A tryptophan sits amid the mostly helical site on this target, a MafI family immunity protein, with leucines, tyrosines and acidic side chains around it. The binder is a 118-residue nanobody, numbered sequentially along its chain, as is the target. All structures and binding outcomes here are computed, not measured.

Target sequence: MEIFENSEQAVDKLRATLAGKIPEKAIQESQYYSDHDEYALSLELLLWGAHNCDFIMDDEQNSILKYLRDVIEIESHIDTEFHYYFKLFI

Starting nanobody: QVQLVESGGGLVQPGGSLRLSCVASGFTSDFYFDNWFRQAPGKEREFVAGVFRHGDSTYYADSVKGRFTVSRDDAKNTVYLQMNSLKPEDTGVYYCKRRTSSGAGGLWGQGTQVTVSS

This is the structural model for those sequences.
Amino acid sequence: MEIFENSEQAVDKLRATLAGKIPEKAIQESQYYSDHDEYALSLELLLWGAHNCDFIMDDEQNSILKYLRDVIEIESHIDTEFHYYFKLFI
Amino acid sequence: QVQLVESGGGLVQPGGSLRLSCVASGFTSDFYFDNWFRQAPGKEREFVAGVFRHGDSTYYADSVKGRFTVSRDDAKNTVYLQMNSLKPEDTGVYYCKRRTSSGAGGLWGQGTQVTVSS
């Protein structure tokens, strides 16, 4: 079970689980925006990287995404192209 | 109100070059990630190239690496796609998608046709 204090911590964990598995450019750009307190943009770049290589999230990653859906207004901040990553959370 | 206008498409022989432009009008840009997609008849739209505002770094689909160059000019509020060594499989409608840092959706242009044929 994962317990997160905030969006930064959750995004940092998701990025760590994706490193080496999605395009490195996505990892780098995500890190840049996290370093500038832009966690919705940081998340979006991870989803973009995953999308571009048809990456399938595992149970740990889906748990992080469930938390992020609860704390980020995804309808307002995440590109609709990537909303399908959240649809498993009925 | 913001509009994206693509231009520069046309008919070209294999091995030729084209330069596509996507200009944004109607407001001050805060675009952080700009992309080109393409769609051939009967196929799904596919990613071609992107450029990030941070560091002007770029990312390309494998099928276009080494032949296409994406770039941006913030003073003109424009993103470019330089296409060299064109092949018939590059034929399609090319769409610009520009993503702002402050909204939920990307902005899409209406597309510009590129036809590579003898």
């Amino acid at each position: 079970m994962e317990i997160f204090e905030n969006s930064e911590q959750a995004v940092d964990k998701l990025r760590a689980t994706l490193a080496g598995k999605i395009p490195e450019k996505a990892i780098q750009e995500s890190q840049y925006y996290s370093d500038h307190d832009e966690y919705a943009l940081s998340l979006e770049l991870l989803l973009w990287g995953a999308h571009n290589c048809d990456f399938i999230m595992d149970d740990e990653q889906n748990s992080i995404l469930k938390y992020l859906r609860d704390v980020i207004e995804i309808e307002s901040h995440i590109d609709t192209e990537f909303h399908y990553y959240f649809k498993l959370f009925i | 109100q913001v509009q994206l206008v693509e231009s520069g498409g046309g008919l070209v022989q294999p091995g030729g070059s084209l330069r596509l432009s996507c200009v944004a009008s109607g407001f001050t840009s805060d675009f952080y990630f700009d992309n080109w997609f393409r769609q051939a008849p009967g196929k799904e739209r596919e990613f071609v190239a992107g450029v990030f505002r941070h560091g002007d770094s770029t990312y390309y689909a494998d099928s276009v690496k080494g032949r296409f160059t994406v770039s941006r000019d913030d003073a003109k509020n424009t993103v470019y796609l330089q296409m060299n060594s064109l092949k018939p499989e590059d034929t399609g409608v090319y769409y610009c998608k520009r993503r702002t840092s402050s909204g939920a959706g990307g902005l899409w242009g209406q597309g510009t046709q590129v036809t590579v044929s003898s």

## Trial 1: K97Y

With K97Y, the nanobody is predicted to bind far more loosely than the starting design. K97 in CDR3 forms salt bridges with target D79 and E81, while the variant has no reliable pose. Removing the positive charge beside these acids is the likely cost, and K97 stays.

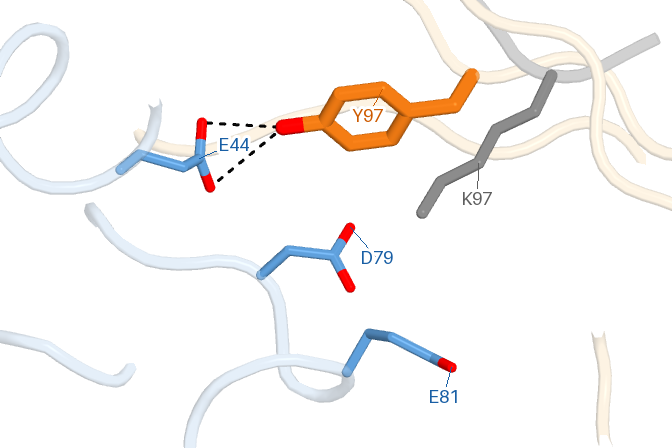
K97Y beside target E44, D79 and E81, with the old side chain gray, the new one orange and target residues blue. Only one of the repeated predictions is pictured each time, with dashes for its possible hydrogen bonds; a bond that most other predictions lack is treated as absent in the text.

## Trial 2: T58L

For the T58L variant, predicted affinity falls steeply. Threonine and leucine at this CDR2 position both merely graze target K25, so the contacts do not explain the loss. T58 is kept.

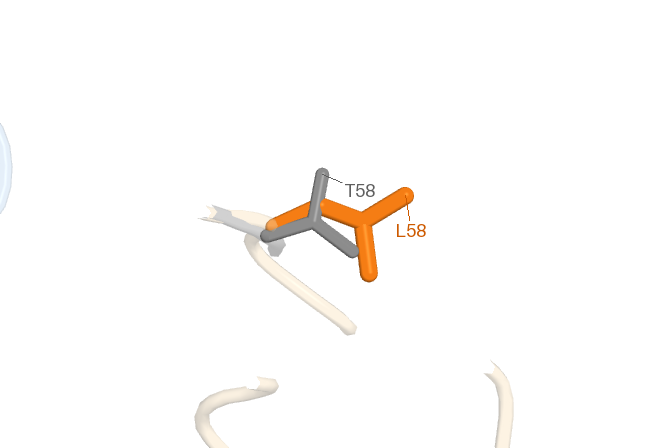
T58L, with no target residue close enough to draw.

## Trial 3: Y59D

The likely effect of Y59D is much weaker modelled binding. Y59 in CDR2 lies against target P23, K25 and W48, and aspartate no longer reaches P23. Elsewhere, binder H54 loses its packing against target E29, and the binder's G106 backbone gains a hydrogen bond to target D79. A ring probably covers this patch better than a short, charged group, so Y59 stays.

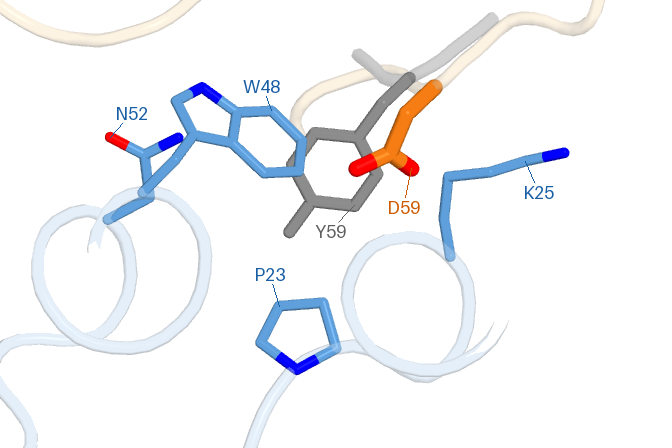
Y59D with target P23, K25, W48 and N52.

## Trial 4: F33L+S57N

Against the best design so far, still the starting one, F33L+S57N loses heavily on predicted affinity. In CDR1, leucine keeps F33's contact with target W48 but gives up target L45. In CDR2, asparagine preserves S57's hydrogen bond to target E29 and adds packing and a hydrogen bond with target K25. This trial cannot divide the blame, and neither mutation is kept.

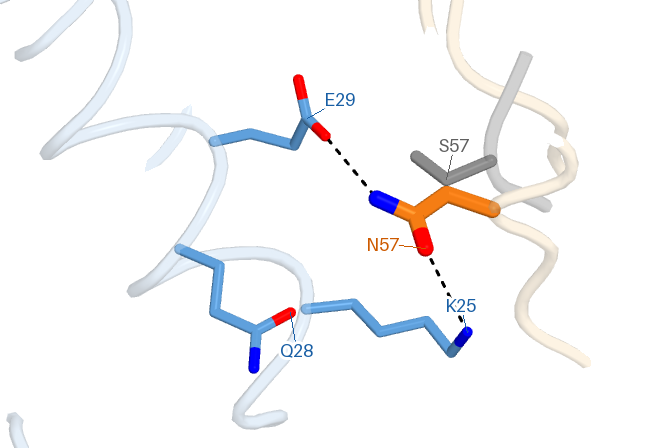
S57N with target K25, Q28 and E29.

## Trial 5: F52L+T58I

In the prediction, F52L+T58I seems to strongly disfavor complex formation. F52 in CDR2 rests against target K25, E29, L45 and W48, whereas T58 only brushes target K25. The variant cannot be placed with confidence. Losing the ring is a plausible cause, but position 58 has already proved sensitive on its own. Both mutations are dropped.

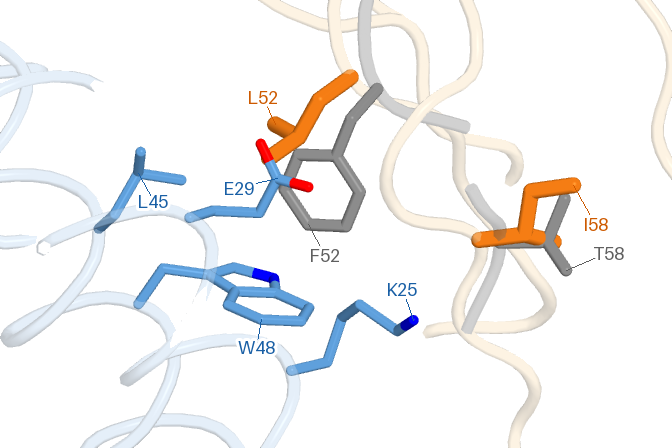
F52L+T58I laid onto the earlier design's pose, with target K25, E29, L45 and W48.

## Trial 6: H54Y

With H54Y, the nanobody is expected to bind far more loosely. H54 in CDR2 hydrogen-bonds to target E29 and packs against it and target Y32. The variant's pose is uncertain, but the longer tyrosine may be unable to reproduce histidine's bonding geometry. H54 remains.

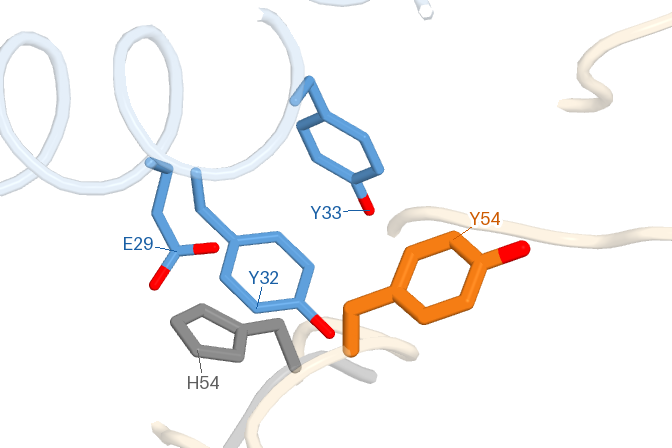
H54Y with target E29, Y32 and Y33.

## Trial 7: Y32R

For the Y32R variant, computed affinity falls sharply. The binder's Y32, in CDR1, packs against target Y33, L41 and L45 and hydrogen-bonds to target E44. Arginine trades the L45 and E44 contacts for a salt bridge with target E38, while binder R99 loses its packing and salt bridge with target D79. The new charge pair apparently cannot cover these losses, and the mutation is dropped.

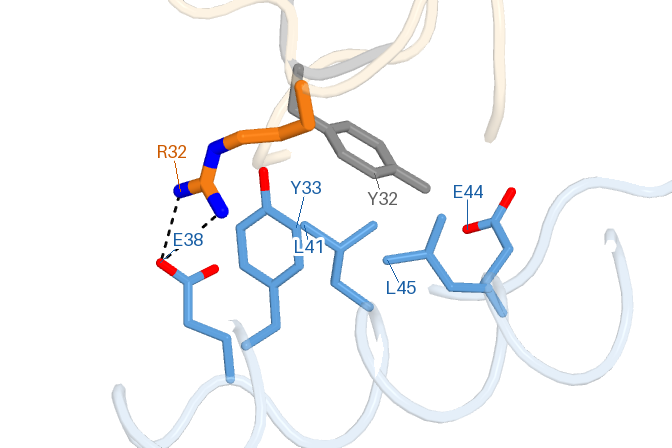
Y32R with target Y33, E38, L41, E44 and L45.

## Trial 8: F33L

The predicted effect of F33L alone is much weaker binding. Leucine again touches target W48 but not L45, and binder H54 stops packing against target E29. The branched side chain may fit this surface poorly. F33L is thus enough for a large loss, leaving the effect of S57N in trial 4 unknown. It is not kept.

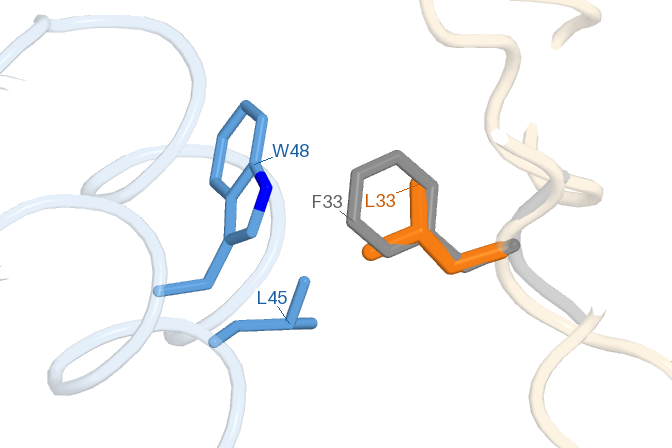
F33L with target L45 and W48.

## Trial 9: Y32I

Against the best design so far, Y32I loses on predicted affinity, though less severely than Y32R. Isoleucine keeps target Y33 and L41 but loses target L45 and the hydrogen bond to E44, which a nonpolar side chain cannot make. Among other shifts, binder F33 leaves target W48 and binder S57 switches from target E29 to K25. The tyrosine stays.

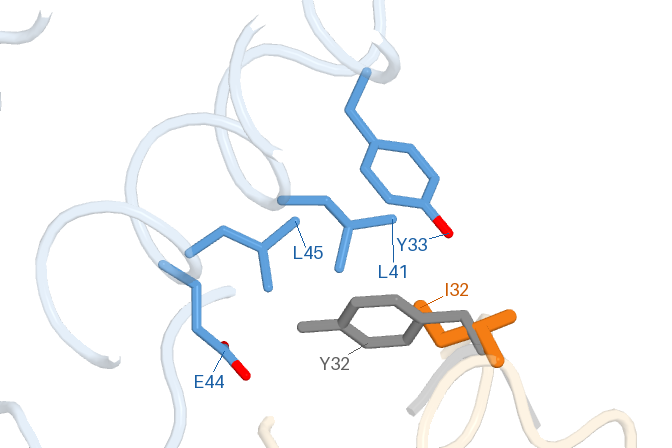
Y32I with target Y33, L41, E44 and L45.

## Trial 10: F33W+Y59R

As modelled, F33W+Y59R seems to greatly disfavor complex formation. Both original residues lean on target W48, and no dependable pose emerges for the variant. Extra bulk at position 33 or a positive charge near target K25 could be responsible, but the effects cannot be separated. Neither mutation goes forward.

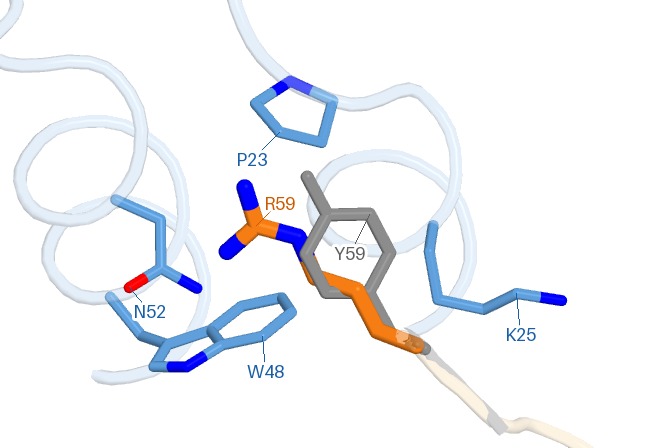
Y59R laid onto the earlier design's pose, with target P23, K25, W48 and N52.

## Trial 11: G106S

With G106S, the nanobody is predicted to bind more tightly. G106 in CDR3 hardly reaches target D79, whereas serine hydrogen-bonds to it. Binder R99 loses its salt bridge to that aspartate, but a small hydroxyl beside the carboxylate appears worth the exchange. G106S is carried forward.

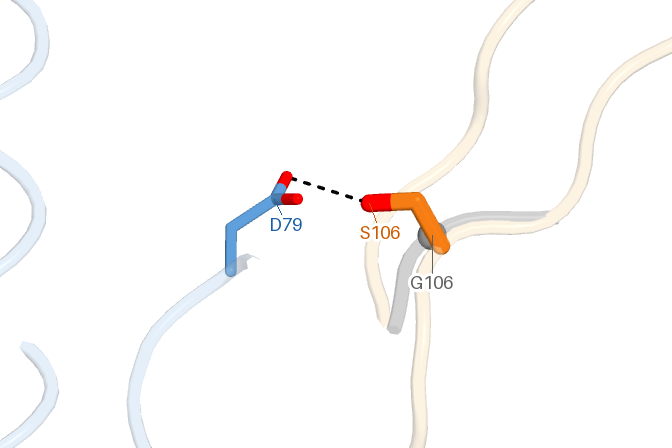
G106S with target D79.

## Trial 12: F33M+S101K

For F33M+S101K, predicted affinity rises relative to the G106S design. In CDR3, S101 only skims target L41, while lysine packs against it and forms a salt bridge with target E38. Methionine contacts target W48, as F33 does in this background. Among other shifts, binder R99 regains its salt bridge with target D79, and binder S57 moves from target E29 to K25.

The lysine offers a tempting explanation, but neither mutation is tested alone, and both are carried forward. Since methionine also lacks contact with target L45, that missing contact may not be why F33L fares badly.

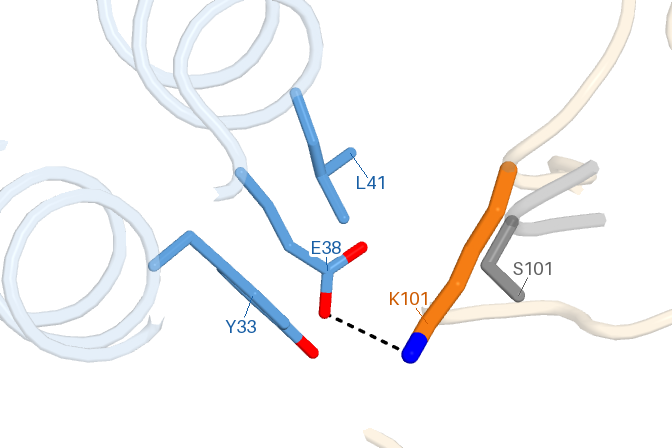
S101K with target Y33, E38 and L41.

## Trial 13: G103S

The expected effect of G103S is that binding stays about the same. Glycine in CDR3 lightly touches target S76 and H77, and serine only brushes S76. Its hydroxyl seems to find no useful partner, and the mutation is not adopted.

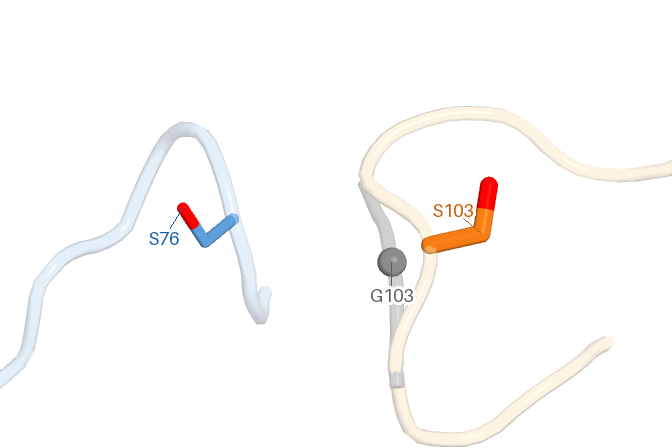
G103S with target S76.

## Trial 14: R99M

Against the best design so far, R99M loses on computed affinity. R99 in CDR3 here forms salt bridges with target D79 and E81. Methionine instead packs against target D79 and F82, and binder Y32 loses its packing against target E44. Nonpolar contact seems a poor substitute for charge in this acidic region, so R99 stays.

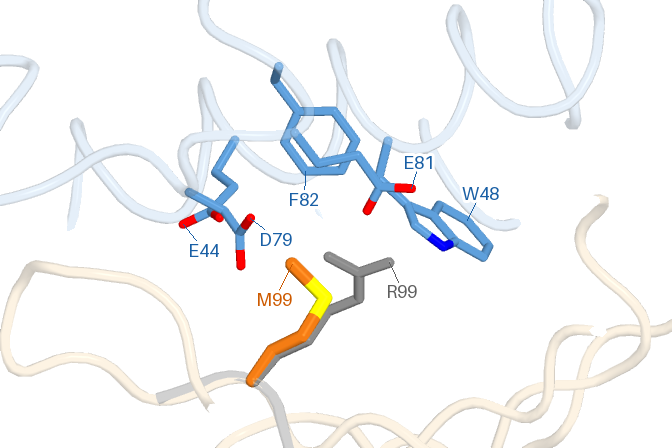
R99M with target E44, W48, D79, E81 and F82.

## Trial 15: F52T

F52T is predicted to strongly disfavor complex formation. F52 still spans target K25, E29, L45 and W48, and the variant has no trustworthy pose. With no second mutation involved, this suggests that the position needs a large ring, consistent with trial 5. F52 is retained.

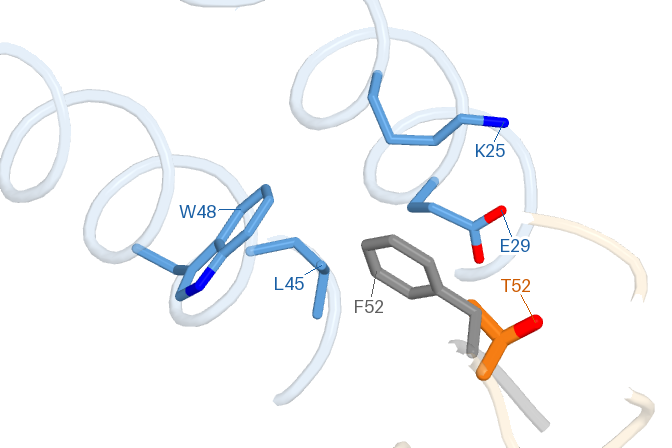
F52T laid onto the earlier design's pose, with target K25, E29, L45 and W48.

## Trial 16: Y32M

With Y32M, the nanobody is predicted to bind more loosely. Methionine keeps target L41 and L45 and adds target Y33, but loses tyrosine's packing and hydrogen bond with target E44. Binder R99 shifts its salt bridge from target E81 to E44. Every replacement tried at position 32 loses that hydrogen bond, suggesting that hydrophobic contact alone is insufficient. The tyrosine is kept.

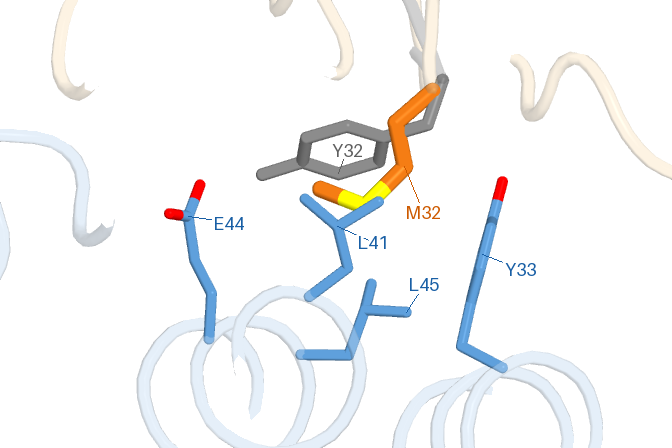
Y32M with target Y33, L41, E44 and L45.

## Trial 17: G55N

For the G55N variant, modelled affinity rises. G55 in CDR2 has no stable contact with the target, and asparagine only grazes target K25 and E29. Nearby, binder H54 regains its packing against target E29 and binder S57 its hydrogen bond to it. Binder R99 also exchanges target E81 for E44, against which binder Y32 no longer packs. The benefit may be indirect, through the shape of CDR2. G55N is kept.

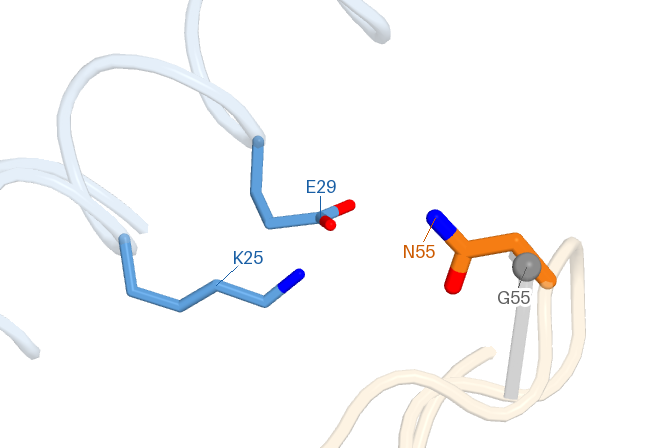
G55N with target K25 and E29.

## The final design

The best design overall carries F33M+G55N+S101K+G106S. It is predicted to bind far better than the start, with a confidently modelled interface.

Final nanobody: QVQLVESGGGLVQPGGSLRLSCVASGFTSDFYMDNWFRQAPGKEREFVAGVFRHNDSTYYADSVKGRFTVSRDDAKNTVYLQMNSLKPEDTGVYYCKRRTKSGAGSLWGQGTQVTVSS

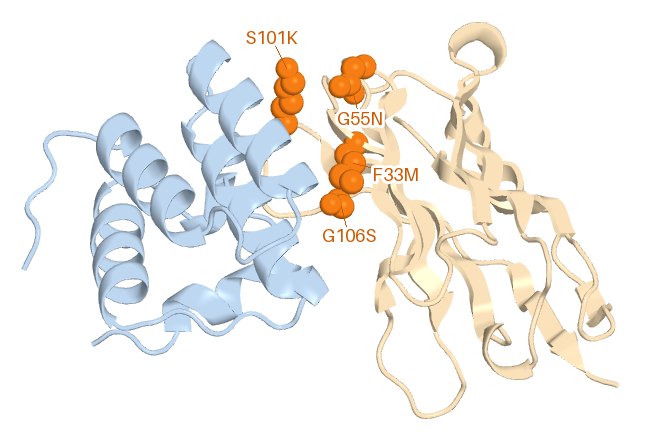
The whole final complex, with the target pale blue, the binder pale orange and side chains that differ from the start as orange spheres.

## What this target wants

The predictions favor aromatic side chains against the target's helices. Binder Y32 covers target L41 and L45 while hydrogen-bonding to E44, binder F52 and Y59 both meet target K25 and W48, and binder H54 engages target E29.

Toward the target's acids, they favor positive charges and hydrogen-bond donors in CDR3: K97 for target D79 and E81, R99 for target D79 and a nearby glutamate, and S106 for target D79. Binder K101, facing target E38, and M33, facing target W48, are supported only as a pair. Binder N55 is favored despite little direct contact.

The predictions argue against giving up the binder's rings at 32, 52 and 59, removing the charge at 97 or 99, and placing tyrosine at 54 or leucine at 33. Binder T58 is also best left alone, since leucine there carries a large predicted cost even though the position scarcely meets the target.